This note concerns a nanobody modelled against a DUF357 domain-containing protein from a Thermoprotei archaeon; the target sequence may be one domain of a longer protein. Nothing here has been tested at the bench: the structures and the effects of every change are computed, and whether any of these designs really binds is unknown.

Target sequence: MRPWGTDEERLSRYFNYVEKTIRNIVIKASNDLKAKIEKIIDNARRYYEDAKHYMNLRDYSTSYVCIAYCEGLLDALKLLNLVEVIEE
Starting nanobody: QVQLQESGGGLVQAGGSLRLSCAASGSTVSRYDMDWDRQAPGKQRELVATIFTNGNTFYADSVKGRFTISRDNAKNTVYLQMNSLKPEDTAVYYCNAEKMLGFDESIDYWGQGTQVTVSS

The two are predicted to dock like this:
Amino acid sequence: MRPWGTDEERLSRYFNYVEKTIRNIVIKASNDLKAKIEKIIDNARRYYEDAKHYMNLRDYSTSYVCIAYCEGLLDALKLLNLVEVIEE
Amino acid sequence: QVQLQESGGGLVQAGGSLRLSCAASGSTVSRYDMDWDRQAPGKQRELVATIFTNGNTFYADSVKGRFTISRDNAKNTVYLQMNSLKPEDTAVYYCNAEKMLGFDESIDYWGQGTQVTVSS
């Protein structure tokens, strides 16, 4: 992680990372659990869009909170082995 | 492992142009966020430009409108076109390939750098 970036640079890197993660995510669970996982991923997408919105308003602190929450939802699914992220 | 080799640096008068190249081997540039950074004597290394895996770009405010980053996947090479050069652009320019593994974790590969000197 480079320590010398502006907020806009750091957030732009986070947005590209999260967008790539969501684009390449594959659900590994069965029918009942799959629907719940889809809801969690949809919620993560909403926070990603909120993070972009707040960065455009130059509200960097709120933008960081939104994108961190988004990543936390996705990371939890990965830690539980309920999804995997396919490399492009 | 990715190896990066910069070229194209040199001495140029203010107002001039240079094109830097970063040739990669060991993997393809399209799999990484590719950066140009620079470091002037006595200063911290700073980001100049990025081209992300999806093709989006980012530029430092100090170079917007003068510098253009691009990628040629067939040649496995990233370029930095530098126009309207100023003495304050004088620095060693480094190519970097970054793959984020999480918000606080990444794999980075760095080139050895190429000197750009802009005389007034």
């Amino acid at each position: 992680m480079r320590p010398w970036g502006t907020d806009e640079e750091r957030l732009s890197r986070y947005f590209n990372y999260v967008e790539k993660t969501i684009r390449n995510i594959v659900i590994k669970a069965s029918n009942d659990l799959k629907a719940k996982i889809e809801k969690i991923i949809d919620n993560a997408r909403r926070y990603y869009e909120d993070a972009k919105h707040y960065m455009n308003l130059r509200d960097y602190s709120t933008s960081y909170v939104c994108i961190a929450y988004c990543e936390g939802l996705l990371d939890a699914l990965k830690l539980l082995n309920l999804v995997e992220v396919i490399e492009e | 492992q990715v190896q990066l080799q910069e070229s194209g640096g040199g001495l140029v008068q203010a107002g001039g142009s240079l094109r830097l190249s970063c040739a990669a081997s060991g993997s393809t540039v399209s799999r990484y966020d590719m950066d140009w950074d620079r470091q002037a004597p006595g200063k911290q290394r700073e980001l100049v430009a990025t081209i992300f895996t999806n093709g989006n770009t980012f530029y430092a405010d100090s170079v917007k409108g003068r510098f253009t980053i691009s990628r040629d996947n067939a040649k496995n090479t990233v370029y930095l076109q530098m126009n309207s050069l100023k003495p304050e652009d004088t620095a060693v320019y480094y190519c970097n390939a970054e793959k984020m593994l999480g918000f606080d974790e990444s794999i980075d590969y760095w080139g050895q750098g190429t000197q750009v000197t802009v005389s007034s």

Residues are numbered sequentially along each chain as shown, not by an antibody scheme. The starting design sits against two helical stretches of the target, one running from E8 to K20 and the other around I67 to E71, and against the loop at the target's N-terminus. The site is rich in charge, with R2, R10 and R13 close to E8 and E9, and it also offers the aromatic rings of Y14 and Y17.

In the model, the nanobody's D35 (CDR1) and D37 (framework) form salt bridges with the target's R2, and D35 also pairs with R13. In CDR2, F52 lies against S12, R13 and N16, F58 against E8 and E9, and T50 and N54 hydrogen-bond to R13 and N16. CDR3 supplies E98, paired with R13; K99, paired with E87; and M100 and F103, which cover Y14, Y17 and their neighbours. In each round below, substitutions are made on the best design so far, called the reference.

## Round 1: L101W

L101 is in CDR3. Its backbone hydrogen-bonds to the target's Y17, so the side chain is not what makes the recorded contact. The substitution replaces leucine with the much larger, aromatic tryptophan.

Predicted binding is reduced, and the starting design remains the reference. The model offers no placement of the variant firm enough to read new contacts from. A likely reason is that the bulk of tryptophan is hard to fit where leucine sat.

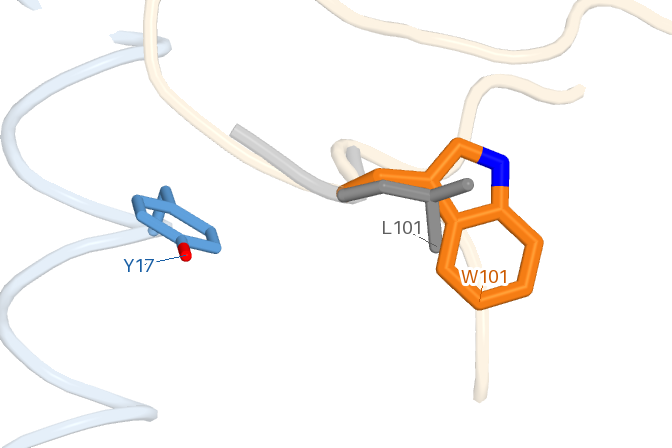
Close-up of L101W, with the old side chain gray, the new one orange and the target's Y17 blue. In every panel, a dashed line is a polar contact in that particular model; the text follows the consensus of the predictions, so the two can differ.

## Round 2: F58H and G102M

F58, in CDR2, rests against the target's E8 and E9. G102, in CDR3, makes only slight contact with M1 and Y17. Histidine keeps a ring at 58 but makes it smaller and more polar, while methionine gives 102 a side chain it did not have.

Predicted binding is greatly reduced, and the reference stands. No trustworthy placement emerges, so the contacts cannot explain the result. The added bulk at 102 may be part of it, but the two substitutions are not separated here.

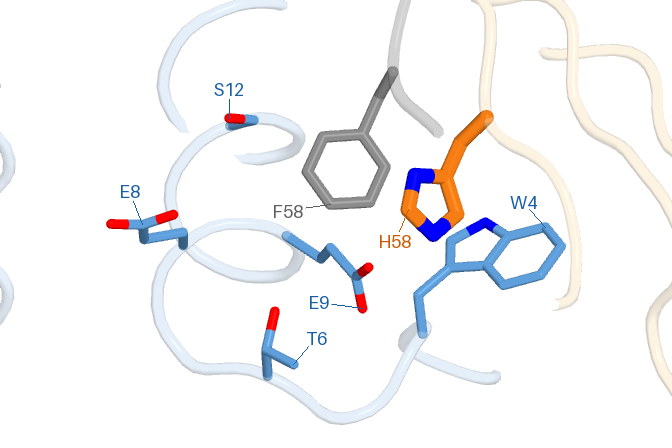
Close-up of F58H, with the target's W4, T6, E8, E9 and S12 drawn.

## Round 3: D35A

D35, in CDR1, forms salt bridges with the target's R2 and R13. Alanine removes the charge and most of the side chain.

Predicted binding is improved, and D35A is carried forward as the new reference. A35 keeps only a slight contact with R2, and T50 loses its hydrogen bond to R13. In exchange, L47 now lies against R2, and the side chain of D108 hydrogen-bonds to the backbone of M1. The gain may be possible because D37 and E98 still offer negative charge to the two arginines, leaving D35 dispensable.

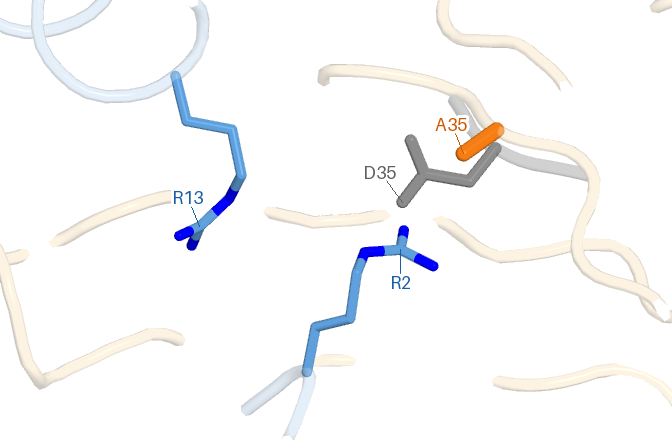
Close-up of D35A, with the target's R2 and R13 drawn.

## Round 4: F52S, K99S, D104I and E105R

F52, in CDR2, covers the target's S12, R13 and N16. The other three positions are in CDR3: K99 pairs with E87, D104 lightly meets M1 and Y14, and E105 grazes M1. Together the substitutions shrink one aromatic, remove one positive charge and replace two acids.

Predicted binding is greatly reduced, and the reference is unchanged. The variant has no reliable placement. One plausible contribution is that serine, being uncharged, cannot replace the K99 salt bridge, though no single substitution can be held responsible.

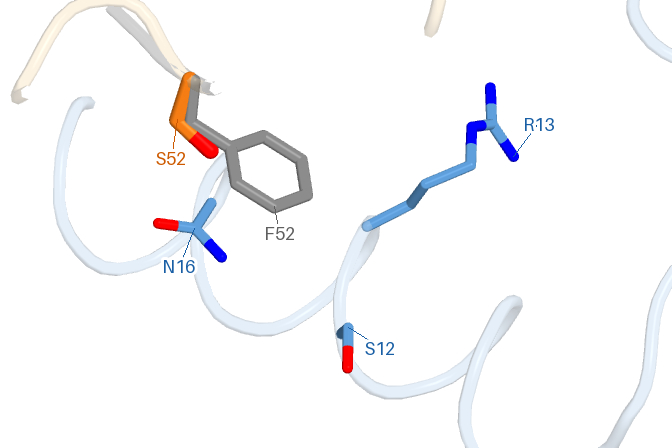
Close-up of F52S, laid onto the earlier design's pose, with the target's S12, R13 and N16 drawn.

## Round 5: E98Q and F103L

Both residues are in CDR3. E98 forms a salt bridge with the target's R13, and F103 lies across Y14, Y17, V18, I67 and E71. Glutamine keeps a similar size without the charge; leucine stays apolar but is smaller and not aromatic.

Predicted binding is improved, and the pair joins the reference. Q98 still hydrogen-bonds to R13, and L103 keeps all of F103's neighbours except V18. Elsewhere, D37 and W110 gain contact with W4, and D61 no longer sits near the similarly charged E8. Relief of that repulsion may help, but the round does not show which substitution matters more.

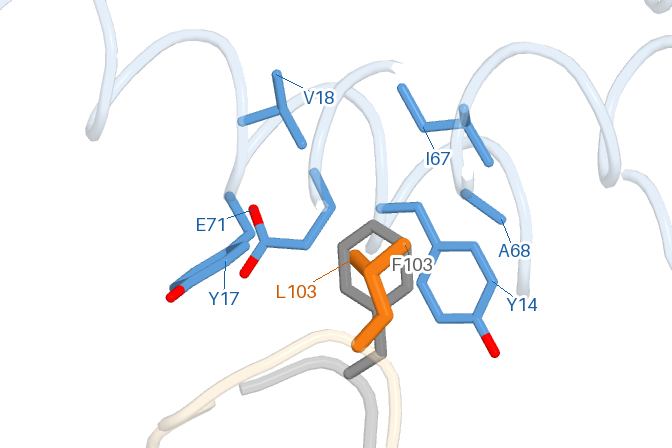
Close-up of F103L, with the target's Y14, Y17, V18, I67, A68 and E71 drawn.

## Round 6: F52T, G102I, E105W and S106L

F52 still covers the target's S12, R13 and N16. In CDR3, G102 lightly meets M1, Y17 and E71, while E105 and S106 both graze M1. Threonine is smaller and more polar than phenylalanine; the three CDR3 substitutions all bring larger, apolar side chains.

Predicted binding is greatly reduced, so the reference stays. Again the model settles on no dependable placement. Threonine probably offers too little apolar surface to replace F52, but the CDR3 changes could matter as much.

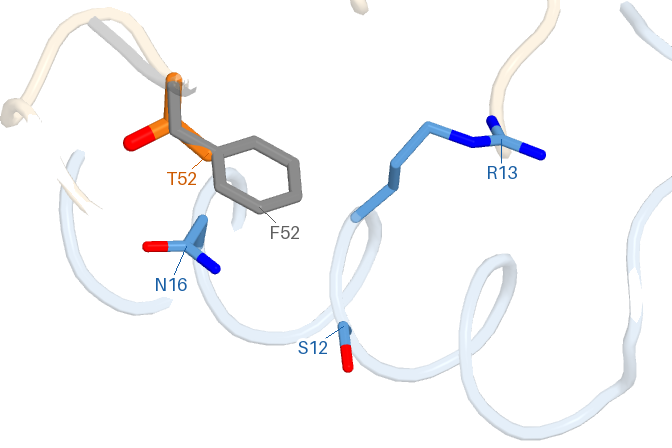
Close-up of F52T, laid onto the earlier design's pose, with the target's S12, R13 and N16 drawn.

## Round 7: A35V, F52W, L103K and D104N

A35 makes slight contact with the target's R2, and F52 covers S12, R13 and N16. L103 lies against Y14, Y17, I67 and E71, and D104 touches M1 only lightly. Valine and tryptophan add bulk, lysine adds a positive charge, and asparagine removes a negative one.

Predicted binding is reduced, and the reference holds. The whole pose shifts. K103 gains a salt bridge with E71 but leaves I67; W52 leaves R13; N104 has no lasting contact; and V35 stays as lightly placed as A35. D33 now pairs with K20, while D37 loses its contacts with W4. A charged lysine is probably a poor stand-in for leucine beside apolar I67, even with E71 near.

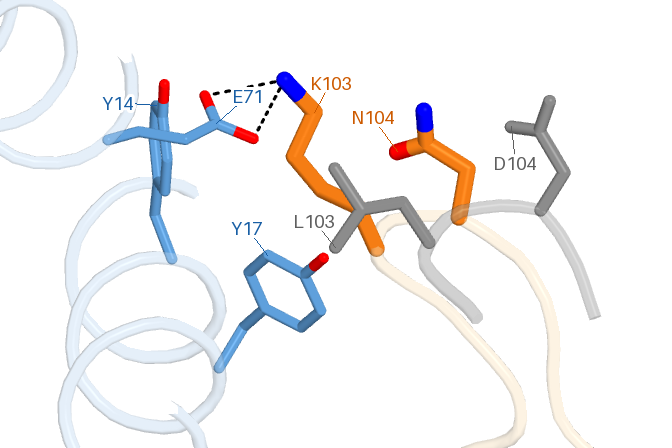
Close-up of L103K and D104N, with the old binder laid onto the new pose and the target's Y14, Y17 and E71 drawn.

## Round 8: N56G, F58I, L101W and S106R

In CDR2, N56 has no lasting contact with the target, and F58 rests against E8 and E9. In CDR3, L101 holds Y17 through its backbone, and S106 grazes M1. The set exchanges an aromatic for isoleucine at 58, revisits tryptophan at 101 and places a positive charge at 106.

Predicted binding is reduced; the reference is kept. I58 touches E9 but not E8, while W101 retains the backbone hydrogen bond to Y17. R106 lies against M1 and W4, and its side chain hydrogen-bonds to the backbone of R2. D37 and R45 lose their contacts with W4. Bringing one arginine close to another, R2, may carry a cost, but the four substitutions cannot be untangled.

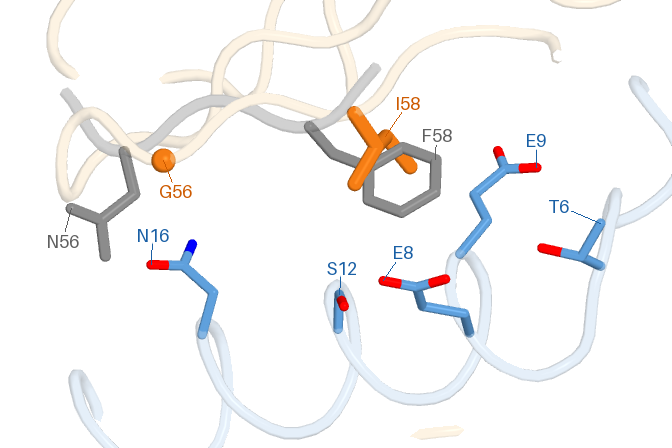
Close-up of F58I and N56G, with the target's T6, E8, E9, S12 and N16 drawn.

## Round 9: A35D and L103G

A35 lies lightly against the target's R2, and L103 against Y14, Y17, I67 and E71. The first substitution restores the starting aspartate; the second removes the side chain at 103 altogether.

Predicted binding is greatly reduced, and the reference remains. There is no placement to interpret. Glycine has no side chain with which to cover the tyrosines and I67, which is a likely reason, though the returned aspartate may also contribute.

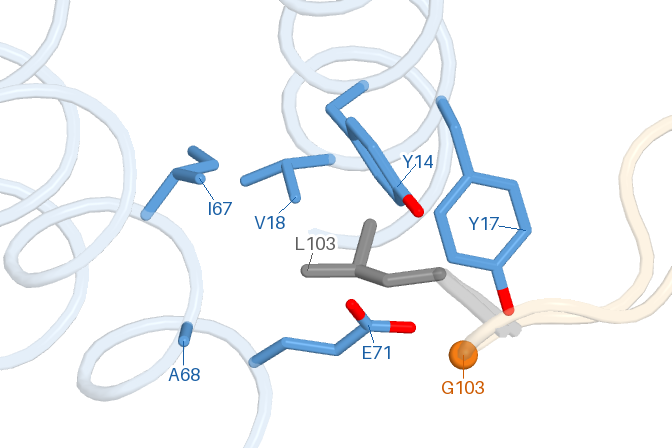
Close-up of L103G, with the target's Y14, Y17, V18, I67, A68 and E71 drawn.

## Round 10: M100W and D108L

M100, in CDR3, lies against the target's R13, Y14 and Y17. D108, near the end of the same loop, hydrogen-bonds through its side chain to the backbone of M1. Tryptophan is larger and more rigid than methionine, and leucine is apolar where aspartate is charged.

Predicted binding is greatly reduced, leaving the reference as it was. The model finds no credible placement. Leucine's side chain cannot make the hydrogen bond that D108 made, and tryptophan may be too large for its position; the round does not weigh one against the other.

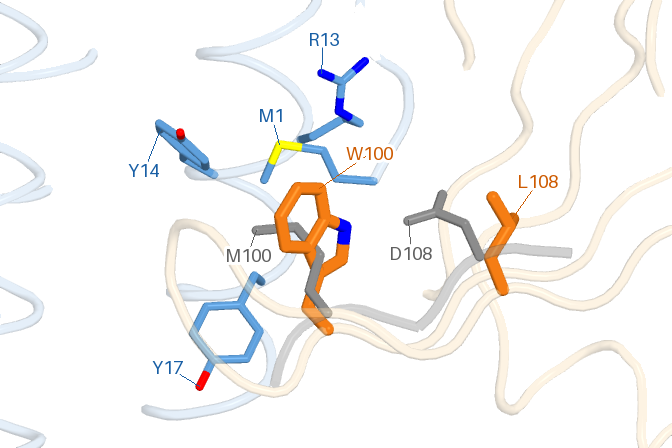
Close-up of M100W and D108L, with the target's M1, R13, Y14 and Y17 drawn.

## Round 11: R31K, T50D, F52L and F58H

R31, in CDR1, has no lasting contact with the target. The others are in CDR2: T50 lightly meets E9, F52 covers S12, R13 and N16, and F58 rests against E8 and E9. The set keeps the charge at 31, adds a negative one at 50, and replaces two phenylalanines with leucine and histidine.

Predicted binding is improved, and all four substitutions enter the reference. D50 forms a salt bridge with R13, despite lying near the similarly charged E9. L52 keeps S12 and R13, and H58 meets E9 and S12, with a hydrogen bond to S12. T53 gains a hydrogen bond to K20, while D37 gives up its contacts with W4. The new opposite-charge pair with R13 is a likely contributor, but credit belongs to the set.

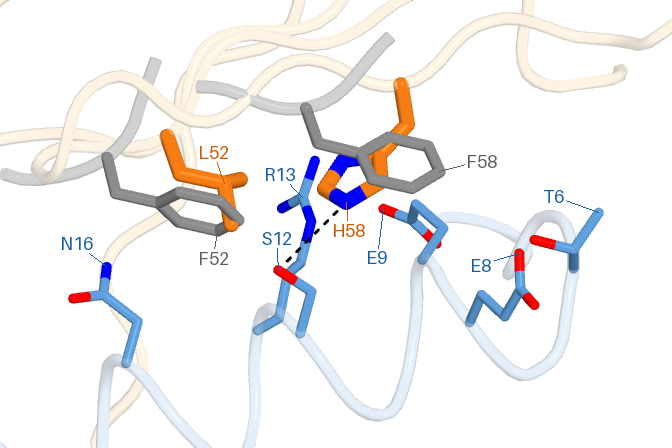
Close-up of F52L and F58H, with the target's T6, E8, E9, S12, R13 and N16 drawn.

## Round 12: A35Y and M100Q

A35 makes slight contact with the target's R2 and R13, and M100 lies against R13, Y14 and Y17. Tyrosine is far larger than alanine and can hydrogen-bond; glutamine is more polar than methionine.

Predicted binding is greatly reduced, and the reference stands. Y35 does gain contacts, lying against R2 and hydrogen-bonding to E9 and R13, and D37 and R45 regain W4. But Q100 loses Y14, and D50 loses its salt bridge with R13. Loss of that charge pairing probably outweighs the new contacts.

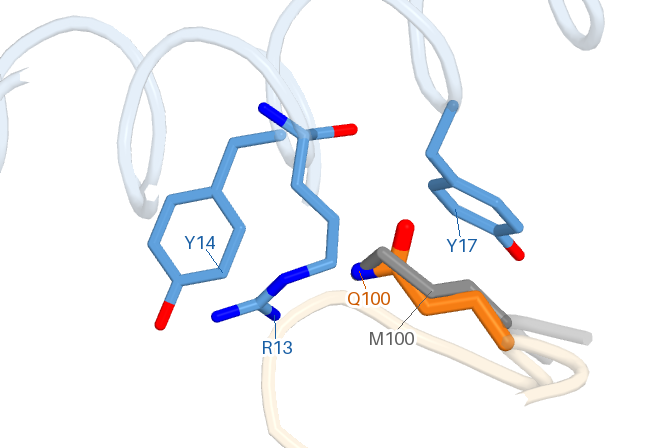
Close-up of M100Q, with the target's R13, Y14 and Y17 drawn.

## Round 13: L52Q and G102L

L52 lies against the target's S12 and R13, and G102 lightly meets Y17 and E71. Glutamine is polar where leucine is apolar; leucine at 102 adds a side chain to a glycine.

Predicted binding is greatly reduced, with no change of reference. No usable placement results. Either the polar group at 52 or the bulk at 102 could be to blame.

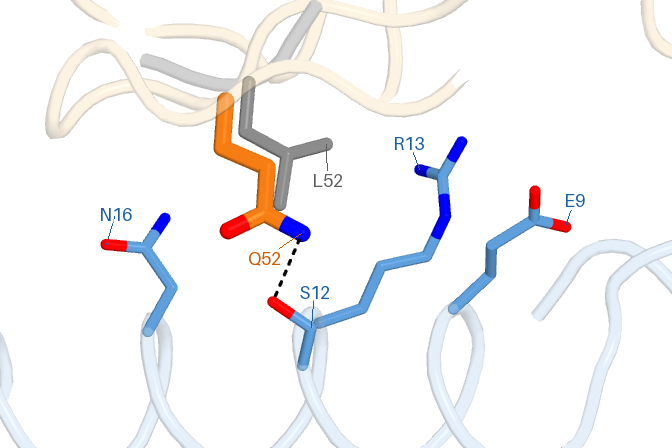
Close-up of L52Q, with the target's E9, S12, R13 and N16 drawn.

## Round 14: T53Q and S106L

T53, in CDR2, hydrogen-bonds to the target's N16 and K20, and S106 grazes M1. Glutamine remains polar but is longer than threonine, while leucine is larger than serine and apolar.

Predicted binding is greatly reduced, and the reference is retained. The placement is too uncertain to read. The longer side chain at 53 may not suit the space threonine filled, but S106L came with it.

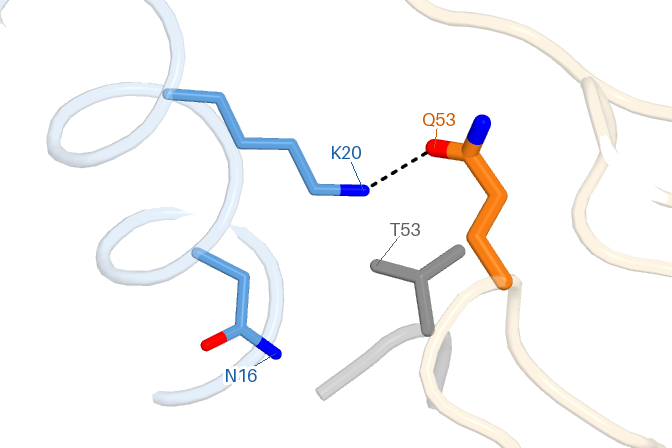
Close-up of T53Q, with the target's N16 and K20 drawn.

## Round 15: D50H and L52W

D50 pairs with the target's R13 and lies against E9, whose charge it shares. L52 lies against S12 and R13. Histidine gives up the negative charge, and tryptophan is a much larger apolar group.

Predicted binding is greatly reduced; the reference does not move. H50 still touches R13 but without a salt bridge, and W52 meets R13 and N16 rather than S12. N96 gains a hydrogen bond to R2, yet T53 loses its hydrogen bond to N16 and H58 its hydrogen bond to S12. Losing the negative charge opposite R13 is a likely part of the cost.

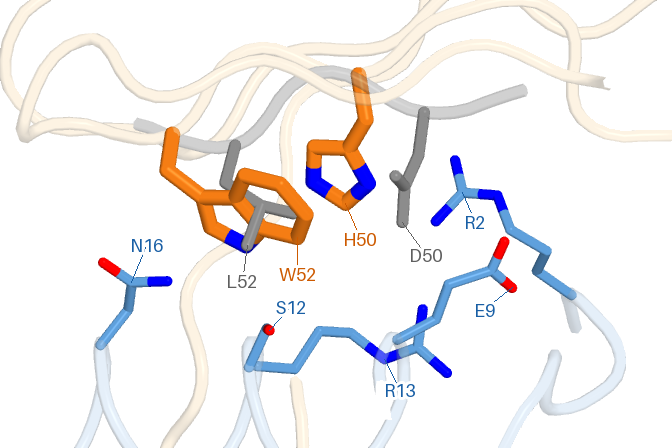
Close-up of L52W and D50H, with the target's R2, E9, S12, R13 and N16 drawn.

## Round 16: D104Q and D108N

Both positions are in CDR3 and make only slight contact in the reference: D104 with the target's M1, D108 with M1 and R2. Both substitutions replace an acid with a neutral, polar amide.

Predicted binding is improved, and the pair is carried forward. Q104 now lightly meets R10 and Y14, and N108 lightly meets R2. The clearer gains are elsewhere: N96 hydrogen-bonds to R2, and the backbone of L103 to E71. The contacts do not show how the substitutions bring this about.

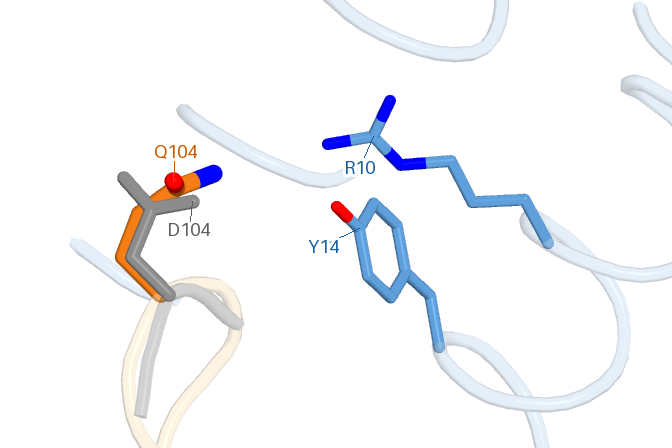
Close-up of D104Q, with the target's R10 and Y14 drawn.

## The final design

This last reference is the best design overall, and its predicted binding is greatly improved over the start. It carries R31K, D35A, T50D, F52L, F58H, E98Q, F103L, D104Q and D108N.

Final nanobody: QVQLQESGGGLVQAGGSLRLSCAASGSTVSKYDMAWDRQAPGKQRELVADILTNGNTHYADSVKGRFTISRDNAKNTVYLQMNSLKPEDTAVYYCNAQKMLGLQESINYWGQGTQVTVSS

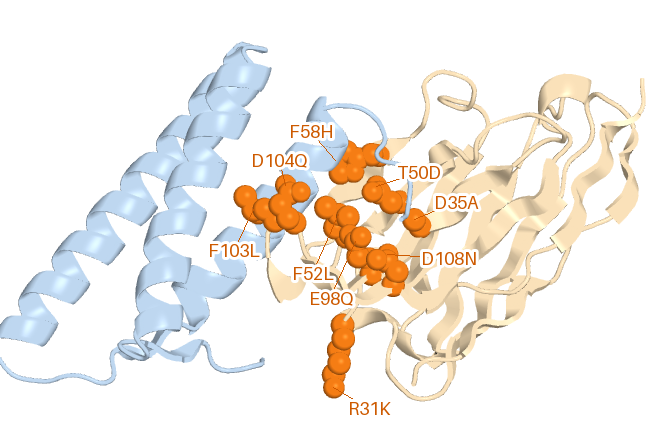
The whole final complex, with the target pale blue, the binder pale orange and the side chains that differ from the start shown as orange spheres.

## What this target wants from a binder

The predictions favor a binder that answers the target's arginines with a few well-placed partners. D37 and N96 serve R2; D50 and Q98 serve R13. More acid is not always better: removing D35 alone improves predicted binding, and larger side chains at 35 appear only in sets that reduce it. A small residue is the safest choice there.

Position 52 favors an apolar side chain of moderate size. Leucine belongs to an improving set, while serine, threonine, glutamine and tryptophan all occur in reducing ones. Position 103 likewise favors leucine beside Y14 and I67, not lysine or glycine. M100 suits R13, Y14 and Y17 better than tryptophan or glutamine appears to, though each of these came with other changes.

At the edge of CDR2, T53 and H58 supply polar contacts to N16, K20 and S12. Histidine at 58 appears in both a failing and an improving set, so its value seems to depend on its companions. K99 is worth keeping opposite E87, and L101 for its backbone hydrogen bond to Y17; tryptophan at 101 reduces predicted binding even on its own.

What to avoid, with less certainty, is bulk at G102 and S106, since every larger residue tried at either position came in a set that reduced predicted binding.